The target is a YciI-like protein from Pseudomonadota, or possibly one domain of it.

Target sequence: MKNIFVVILRYIVPIETIDEYRSAHLNFLDHLYTKGVFITSGTQNPRSGGIMLAKAENRSALKTILAEDPFNVHNLAEYQIIEFTPTRYSEKFKAILDETQ

Starting antibody Fv, numbered sequentially along each chain: VH: EVQLQESGPSLVKPSQTLSLTCSVTGDSIRSREWSWIRKFPGNKLEYMGYIFADGSTYYHPSLKSRISITRDTSKNQYYLQLNSVTTEDTATYYCARLNFDYWGQGTSVTVSS VL: DIVLTQSPATLSVTPGDSVSLSCRASQSVGLALHWYQQKSHESPRLLIKYASELESGIPSRFSGSGSGTDFTLSINSVETEDFGMYFCQQDFSPHPTFGGGTKLEIK

The two are predicted to dock like this:
Amino acid sequence: MKNIFVVILRYIVPIETIDEYRSAHLNFLDHLYTKGVFITSGTQNPRSGGIMLAKAENRSALKTILAEDPFNVHNLAEYQIIEFTPTRYSEKFKAILDETQ
Amino acid sequence: EVQLQESGPSLVKPSQTLSLTCSVTGDSIRSREWSWIRKFPGNKLEYMGYIFADGSTYYHPSLKSRISITRDTSKNQYYLQLNSVTTEDTATYYCARLNFDYWGQGTSVTVSS
Amino acid sequence: DIVLTQSPATLSVTPGDSVSLSCRASQSVGLALHWYQQKSHESPRLLIKYASELESGIPSRFSGSGSGTDFTLSINSVETEDFGMYFCQQDFSPHPTFGGGTKLEIK
Repeated sequence: MKNIFVVILRYIVPIETIDEYRSAHLNFLDHLYTKGVFITSGTQNPRSGGIMLAKAENRSALKTILAEDPFNVHNLAEYQIIEFTPTRYSEKFKAILDETQ
Repeated sequence: EVQLQESGPSLVKPSQTLSLTCSVTGDSIRSREWSWIRKFPGNKLEYMGYIFADGSTYYHPSLKSRISITRDTSKNQYYLQLNSVTTEDTATYYCARLNFDYWGQGTSVTVSS
Repeated sequence: DIVLTQSPATLSVTPGDSVSLSCRASQSVGLALHWYQQKSHESPRLLIKYASELESGIPSRFSGSGSGTDFTLSINSVETEDFGMYFCQQDFSPHPTFGGGTKLEIK
């Protein structure tokens, strides 16, 4: 069973600049959803950053993937990666944990 | 299967507002991002803007003063309004999903007196 | 804006020929370069995403290569249904831009 990663983005530029790159960032996320890397993602409320839930081989592999995020490439956000081992989960979430990628 | 269909007038007079509707089936507009793109005579494609899943919008800087993209999630539709049109706005208008993997058929709009 | 320059503007070929279409970006777009086909009276159709990834349902005679500023769409053994316009598009910069297109036509 692969570990789960919480990725927390904190915007370090004005929201107007974030909005300029938002479409590129979302396309990056969609690409990785199709590859099974991201489980879910969303904008923080209030809007100060984003959160992504990911499956990856390991922390280093995830860092390499995240280096291609337009928000990262253009230095628009800081990234925090929190790894954890799921020990309790709902029945529907078990299917996500059992997926091979 | 995601399907998009544009509707609206084919002829608009200069200085008027162009209003178009995109009807979406096979996906919820609430859960995704949607765009308007236009193709000018001569095959030049230009994105116009996006409406994001949270309802916020981003517009091409050249259009920002006169464009509005809105949505009605209960009808699964989103809309383009382009104010103060000129003959230079004559184009085929497309709605498309953000990553441009699904496009509408396009609707030809002529701006002419 | 990142300018995408496509060449040639028109390419006349016979069915069965193999062809390559070029897209050059005014600055690096990494791998964020995508290819579309548009036939007469149709909407654009995504062929290749992220320079080289074939979209589901697209024939394997289509392929893409390149990174940074220089990109190529290749068609091995052109078929009659392949004639039409081909556009490249980038989504690396603040807003996407499209190339001017290459028309693939029958000789």

All structures and binding outcomes described here were computed by a model, and none was measured.

The first variant, heavy F52I + heavy D54L + light F92S + light S93A, had far weaker predicted binding than the starting design. In CDR-H2, heavy Phe52 had packed against target Arg22 and Leu26, and heavy Asp54 had formed a salt bridge with Arg22. In CDR-L3, light Phe92 had rested on target Val73 and His74, while light Ser93 grazed Tyr21 and Ala24. The variant could not be placed reliably, and the loss could not be assigned to any single edit.

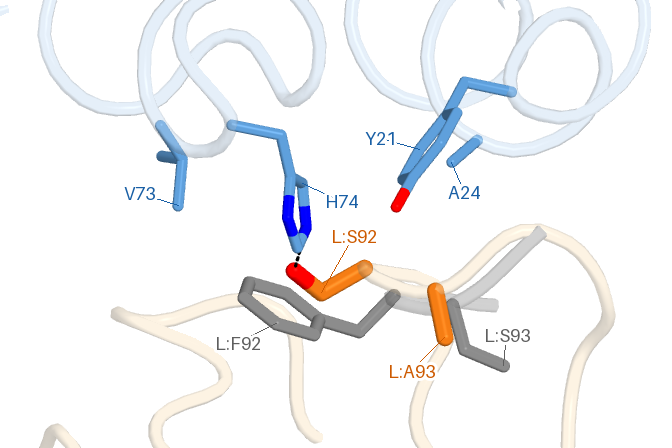
Light F92S + S93A near target Tyr21, Ala24, Val73 and His74, with old side chains gray, new ones orange and target residues blue. Here and below, any dashes link polar atoms that lie close in one sampled model; the text follows the consensus of the predictions, so the two can differ.

Light P94I also underperformed in silico by a wide margin. The CDR-L3 proline had packed against target Glu20 and Tyr21, and with isoleucine the binding orientation became uncertain. A larger, branched side chain may have crowded this spot or reshaped the loop.

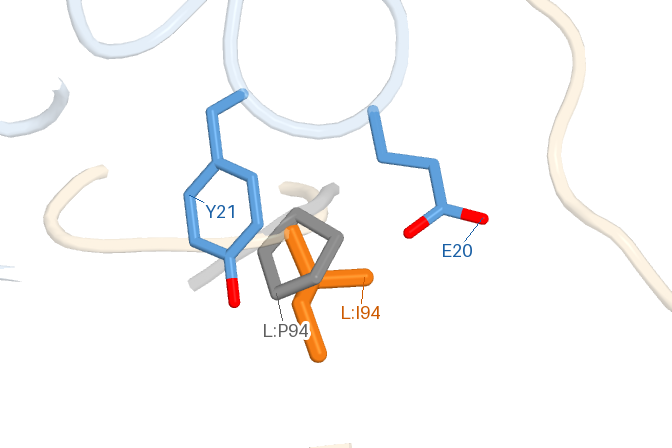
Light P94I beside target Glu20 and Tyr21.

Heavy R32N, in CDR-H1, left predicted affinity about the same. The arginine's salt bridge with target Asp30 disappeared and the asparagine found no lasting partner, so that charge pair seemed dispensable. The starting design remained the best design so far.

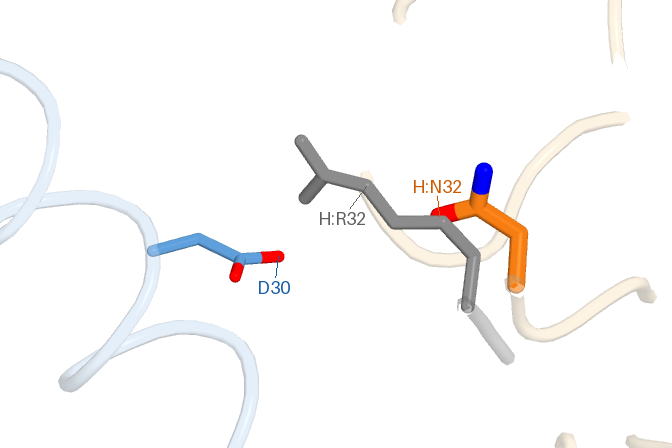
Heavy R32N beside target Asp30.

With heavy D54N, predicted binding was far weaker. Asparagine is close to aspartate in size but has no charge to sustain the salt bridge with target Arg22, and the model no longer settled on a dependable complex. This charge pair therefore appeared to be an anchor.

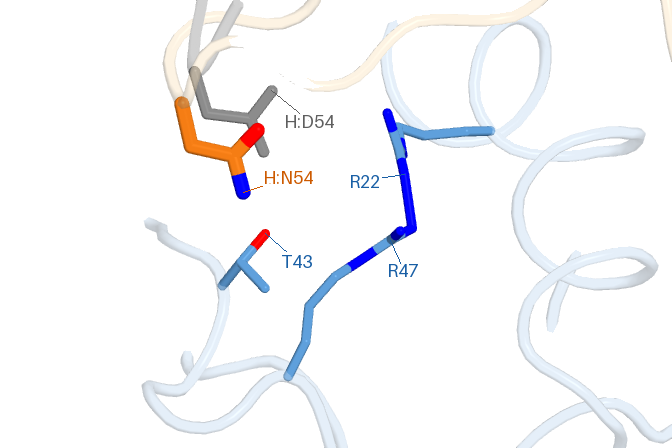
Heavy D54N with target Arg22, Thr43 and Arg47.

Light Y50F, in CDR-L2, performed on a par with the starting design in silico. The tyrosine had hydrogen-bonded to the backbone of target Asn27 and packed against His31. Phenylalanine gave up that bond but lay against both residues, although heavy Leu98 lost its contact with Asn27. The hydroxyl seemed optional here, and the edit was not kept.

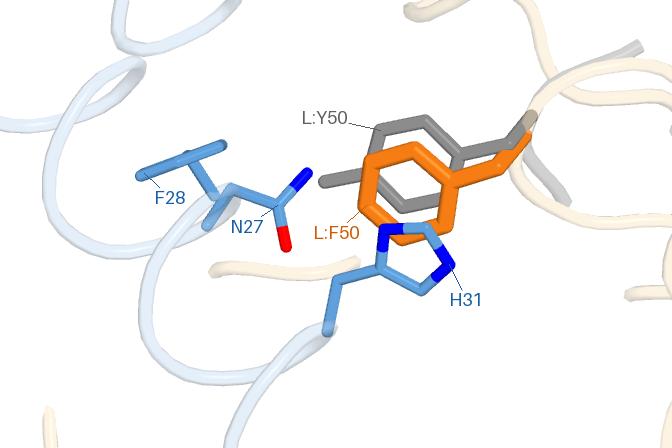
Light Y50F with target Asn27, Phe28 and His31.

Heavy S56T made no appreciable difference to predicted affinity and was also set aside. Threonine preserved the hydrogen bond from this CDR-H2 position to target Arg22, and its extra methyl group brought no evident benefit.

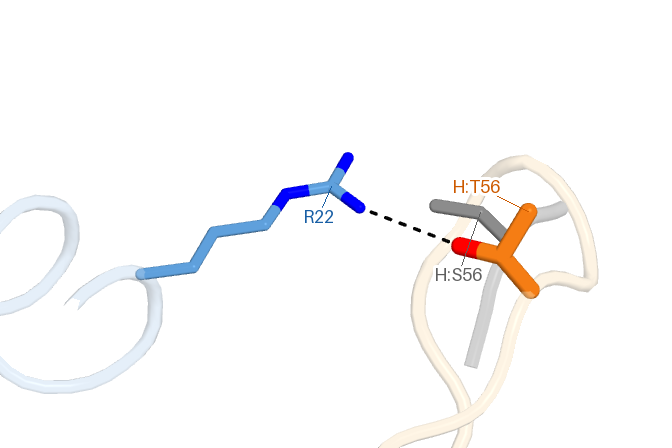
Heavy S56T beside target Arg22.

For heavy E33Y + light Y50L + light F92L + light P94Y, predicted affinity was much lower. The original residues had touched target Leu26, Asn27 and His31, Val73 and His74, and Glu20 and Tyr21, respectively. No trustworthy arrangement emerged for the variant. Bulk at light position 94 was a plausible suspect after the isoleucine result, but the combined edits could not be judged separately.

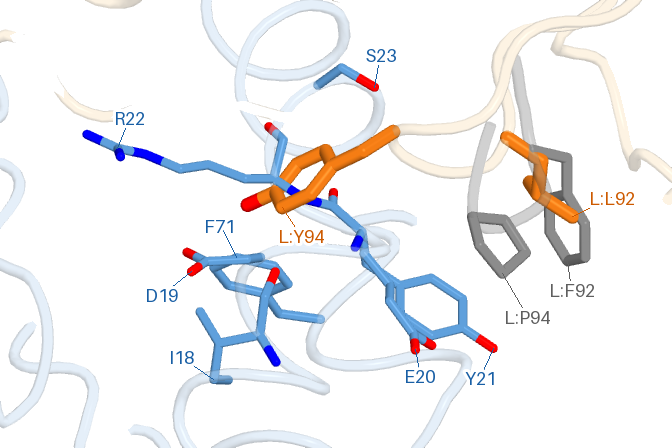
Light F92L + P94Y laid onto the earlier design's pose, with target Ile18 through Ser23 and Phe71.

Light F92L on its own outperformed the starting design in silico and became the best design so far. Where phenylalanine had packed against target Val73 and His74, leucine packed against Pro70 and Val73 and made a backbone hydrogen bond with His74. Light Asp91 stopped packing against target Asn27 but kept its hydrogen bond there. The smaller, more flexible hydrophobic side chain probably fitted this helical patch better. An edit from an unsuccessful combination had proved useful alone.

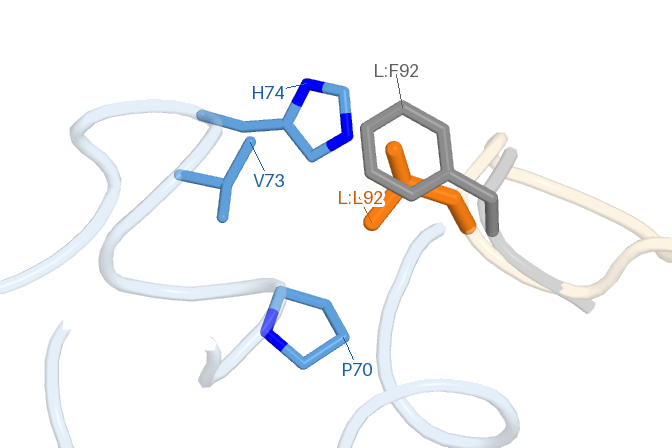
Light F92L with target Pro70, Val73 and His74.

Adding heavy F52W weakened predicted binding. In the best design so far, the phenylalanine lay across target Arg22, Ser23 and Leu26, whereas tryptophan touched only Arg22 and Leu26. The larger ring apparently sat less well against the helix, and phenylalanine stayed.

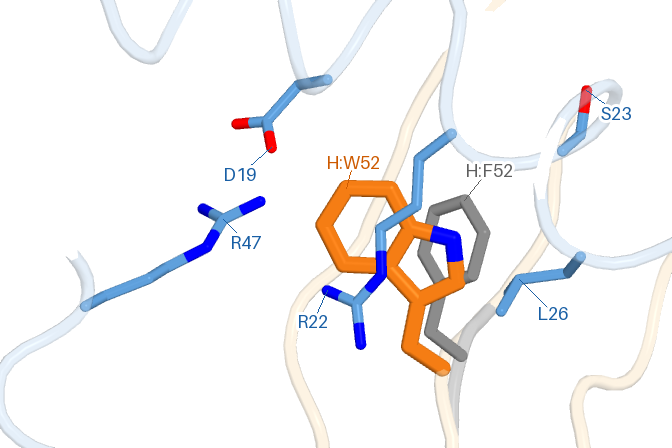
Heavy F52W with target Asp19, Arg22, Ser23, Leu26 and Arg47.

Light D91S raised predicted affinity and was carried forward with light F92L. The CDR-L3 aspartate had hydrogen-bonded to target Asn27, while serine only brushed Ala24 and Asn27. Elsewhere, light Tyr50 gained a hydrogen bond to Asn27, light Pro94 gained a backbone hydrogen bond with target Ser23, and heavy Tyr58 lost contact with target Asp19. Burying a carboxylate without a positive partner is costly, so a small neutral residue may have let the neighboring groups settle more favorably.

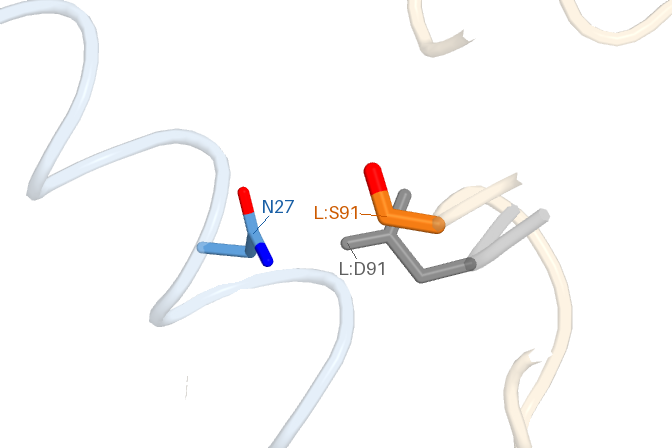
Light D91S beside target Asn27.

Predicted binding was stronger again with light S93G, which joined the best design so far. Serine had grazed target Ala24, glycine only skimmed Tyr21 and Ala24, and the backbone hydrogen bond between light Pro94 and target Ser23 was lost. These contacts did not explain the gain, though glycine may have eased the bend of CDR-L3.

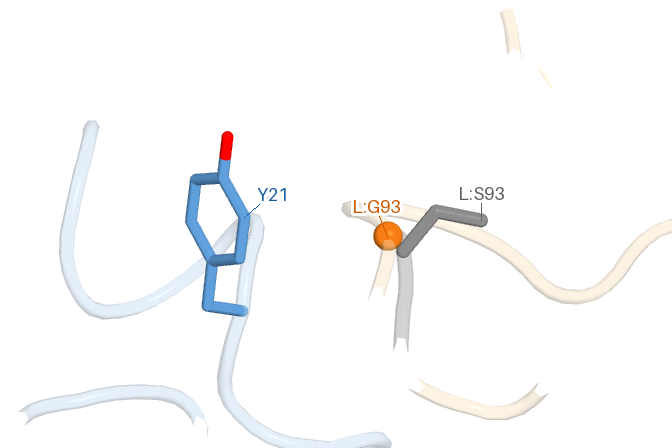
Light S93G beside target Tyr21.

Heavy N99S, in CDR-H3, left predicted binding essentially unchanged and was not adopted. Asparagine had made glancing contact with target Asn27 and Asp30, and serine did so only with Asn27, while heavy Tyr58 regained target Asp19. The position seemed to contribute little.

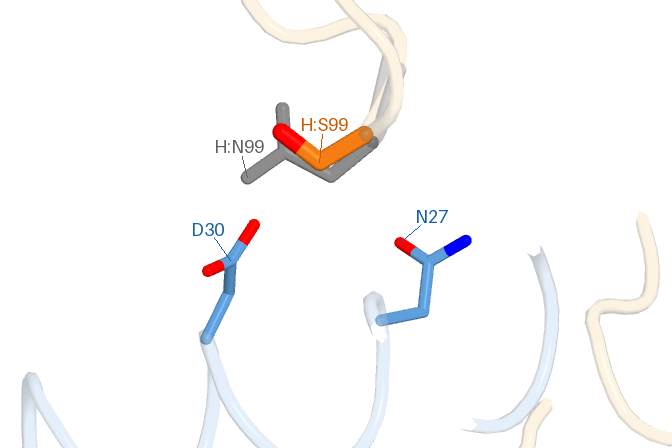
Heavy N99S with target Asn27 and Asp30.

Heavy S56Y roughly matched the best design so far in silico, without replacing it. The serine's hydrogen bond to target Arg22 gave way to tyrosine packing against Asp19, and heavy Asn99 picked up a hydrogen bond to target Asp30. The exchange looked even, suggesting a tolerant position.

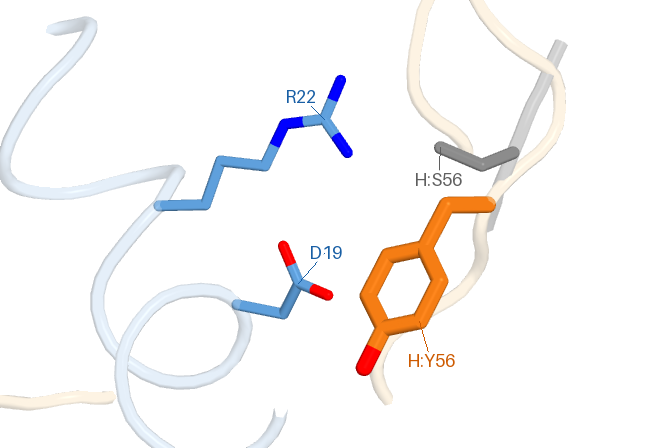
Heavy S56Y with target Asp19 and Arg22.

With light E53D, in CDR-L2, predicted affinity held about level, so glutamate stayed. The shorter acid kept the hydrogen bond and packing with target His31, as well as the salt bridge with Lys35. Heavy Asn99 also packed against and hydrogen-bonded to target Asp30, to no clear advantage.

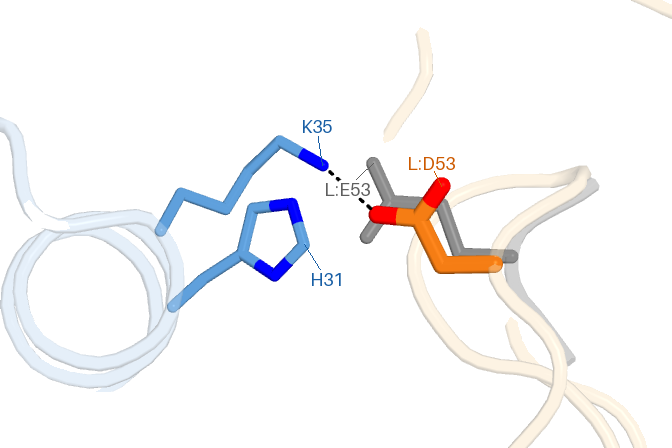
Light E53D with target His31 and Lys35.

Light E53Y likewise produced similar predicted binding and was not retained. Tyrosine gave up the salt bridge with target Lys35 and the hydrogen bond to His31, but packed against both residues and hydrogen-bonded to Lys35. Those contacts apparently made up for the missing charge.

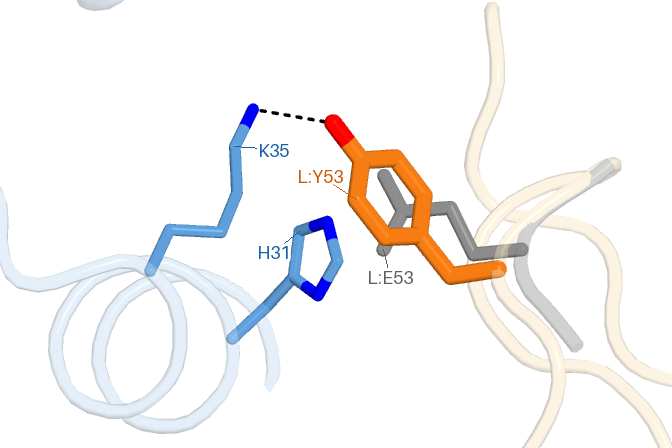
Light E53Y with target His31 and Lys35.

Light Y50L underperformed the best design so far in silico. Leucine still touched target His31 but lost the tyrosine's hydrogen bonding to Asn27. Light His34 and Lys49 came into contact with His31, while light Glu53 lost its hold on that residue and heavy Leu98 lost target Ser23. Since phenylalanine had been tolerated in the starting design, the missing aromatic ring was a likelier cause than the missing hydroxyl.

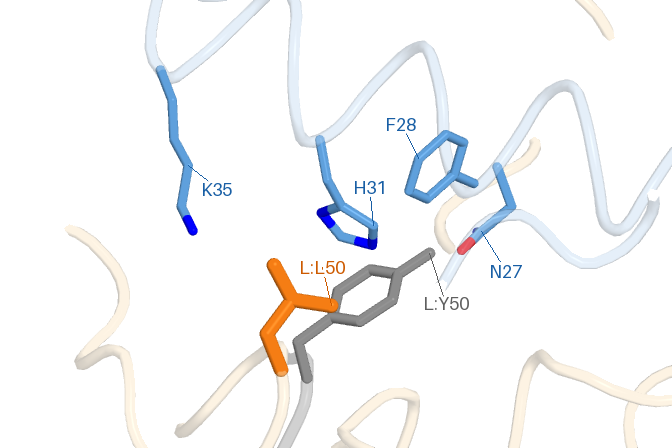
Light Y50L with target Asn27, Phe28, His31 and Lys35.

The variant heavy S56Y + light L31T + light E53D + light P94A had higher predicted affinity than the best design so far, and all its edits were kept. Heavy Tyr56 again traded the hydrogen bond to target Arg22 for packing on Asp19, and light Asp53 preserved the contacts with target His31 and Lys35. In CDR-L1, light Thr31 hydrogen-bonded to target Glu68, which leucine had hardly reached. Light Ala94 kept the proline's contact with target Tyr21 but not with Glu20. Heavy S56Y and light E53D had each been neutral alone, so the gain may have come from the other edits or from the combination. Neither light L31T nor light P94A was tested separately.

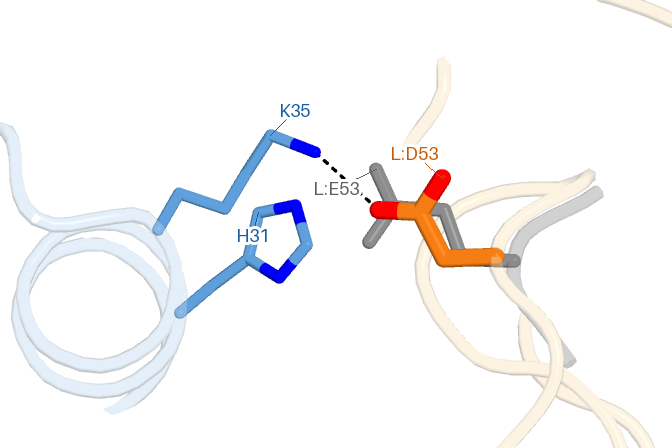
Light E53D with target His31 and Lys35.

That variant was the best overall, with a confidently modelled interface and far stronger predicted binding than the starting design. It carried heavy S56Y and light L31T + E53D + D91S + F92L + S93G + P94A.

Final design: VH: EVQLQESGPSLVKPSQTLSLTCSVTGDSIRSREWSWIRKFPGNKLEYMGYIFADGYTYYHPSLKSRISITRDTSKNQYYLQLNSVTTEDTATYYCARLNFDYWGQGTSVTVSS VL: DIVLTQSPATLSVTPGDSVSLSCRASQSVGTALHWYQQKSHESPRLLIKYASDLESGIPSRFSGSGSGTDFTLSINSVETEDFGMYFCQQSLGAHPTFGGGTKLEIK

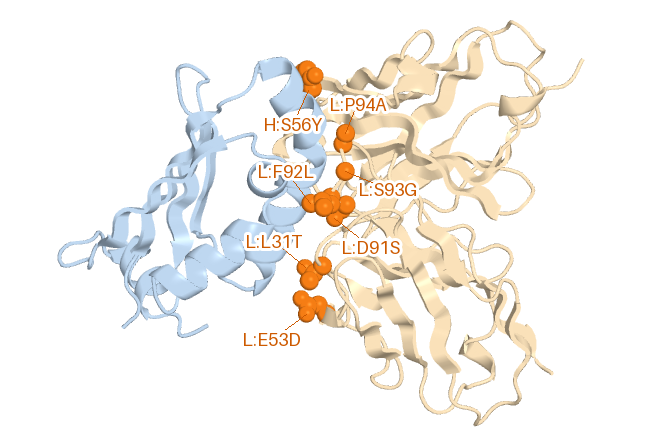
The whole final complex, with the target pale blue, the binder pale orange and side chains that differ from the start as orange spheres.

Overall, the predictions favored a binder covering the helical surface from target Asp19 to Lys35 and the patch from Glu68 to His74. The clearest preferences were an acid at heavy 54 facing target Arg22, phenylalanine at heavy 52 across target Arg22, Ser23 and Leu26, and an aromatic ring at light 50 against target His31. Heavy Leu98 also packed against target Ser23, Leu26 and Asn27, but was never varied.

In CDR-L3, the predictions favored smaller residues: neutral serine at light 91 near target Asn27, leucine at light 92 against target Pro70 and Val73, and glycine at light 93. Alanine at light 94 and a threonine at light 31 facing target Glu68 were supported only in combination. Heavy 32, 56 and 99 and light 53 tolerated the substitutions tried. The changes to avoid, by these predictions, were removing the charge at heavy 54, enlarging the ring at heavy 52, losing the ring at light 50 and placing a bulky side chain at light 94.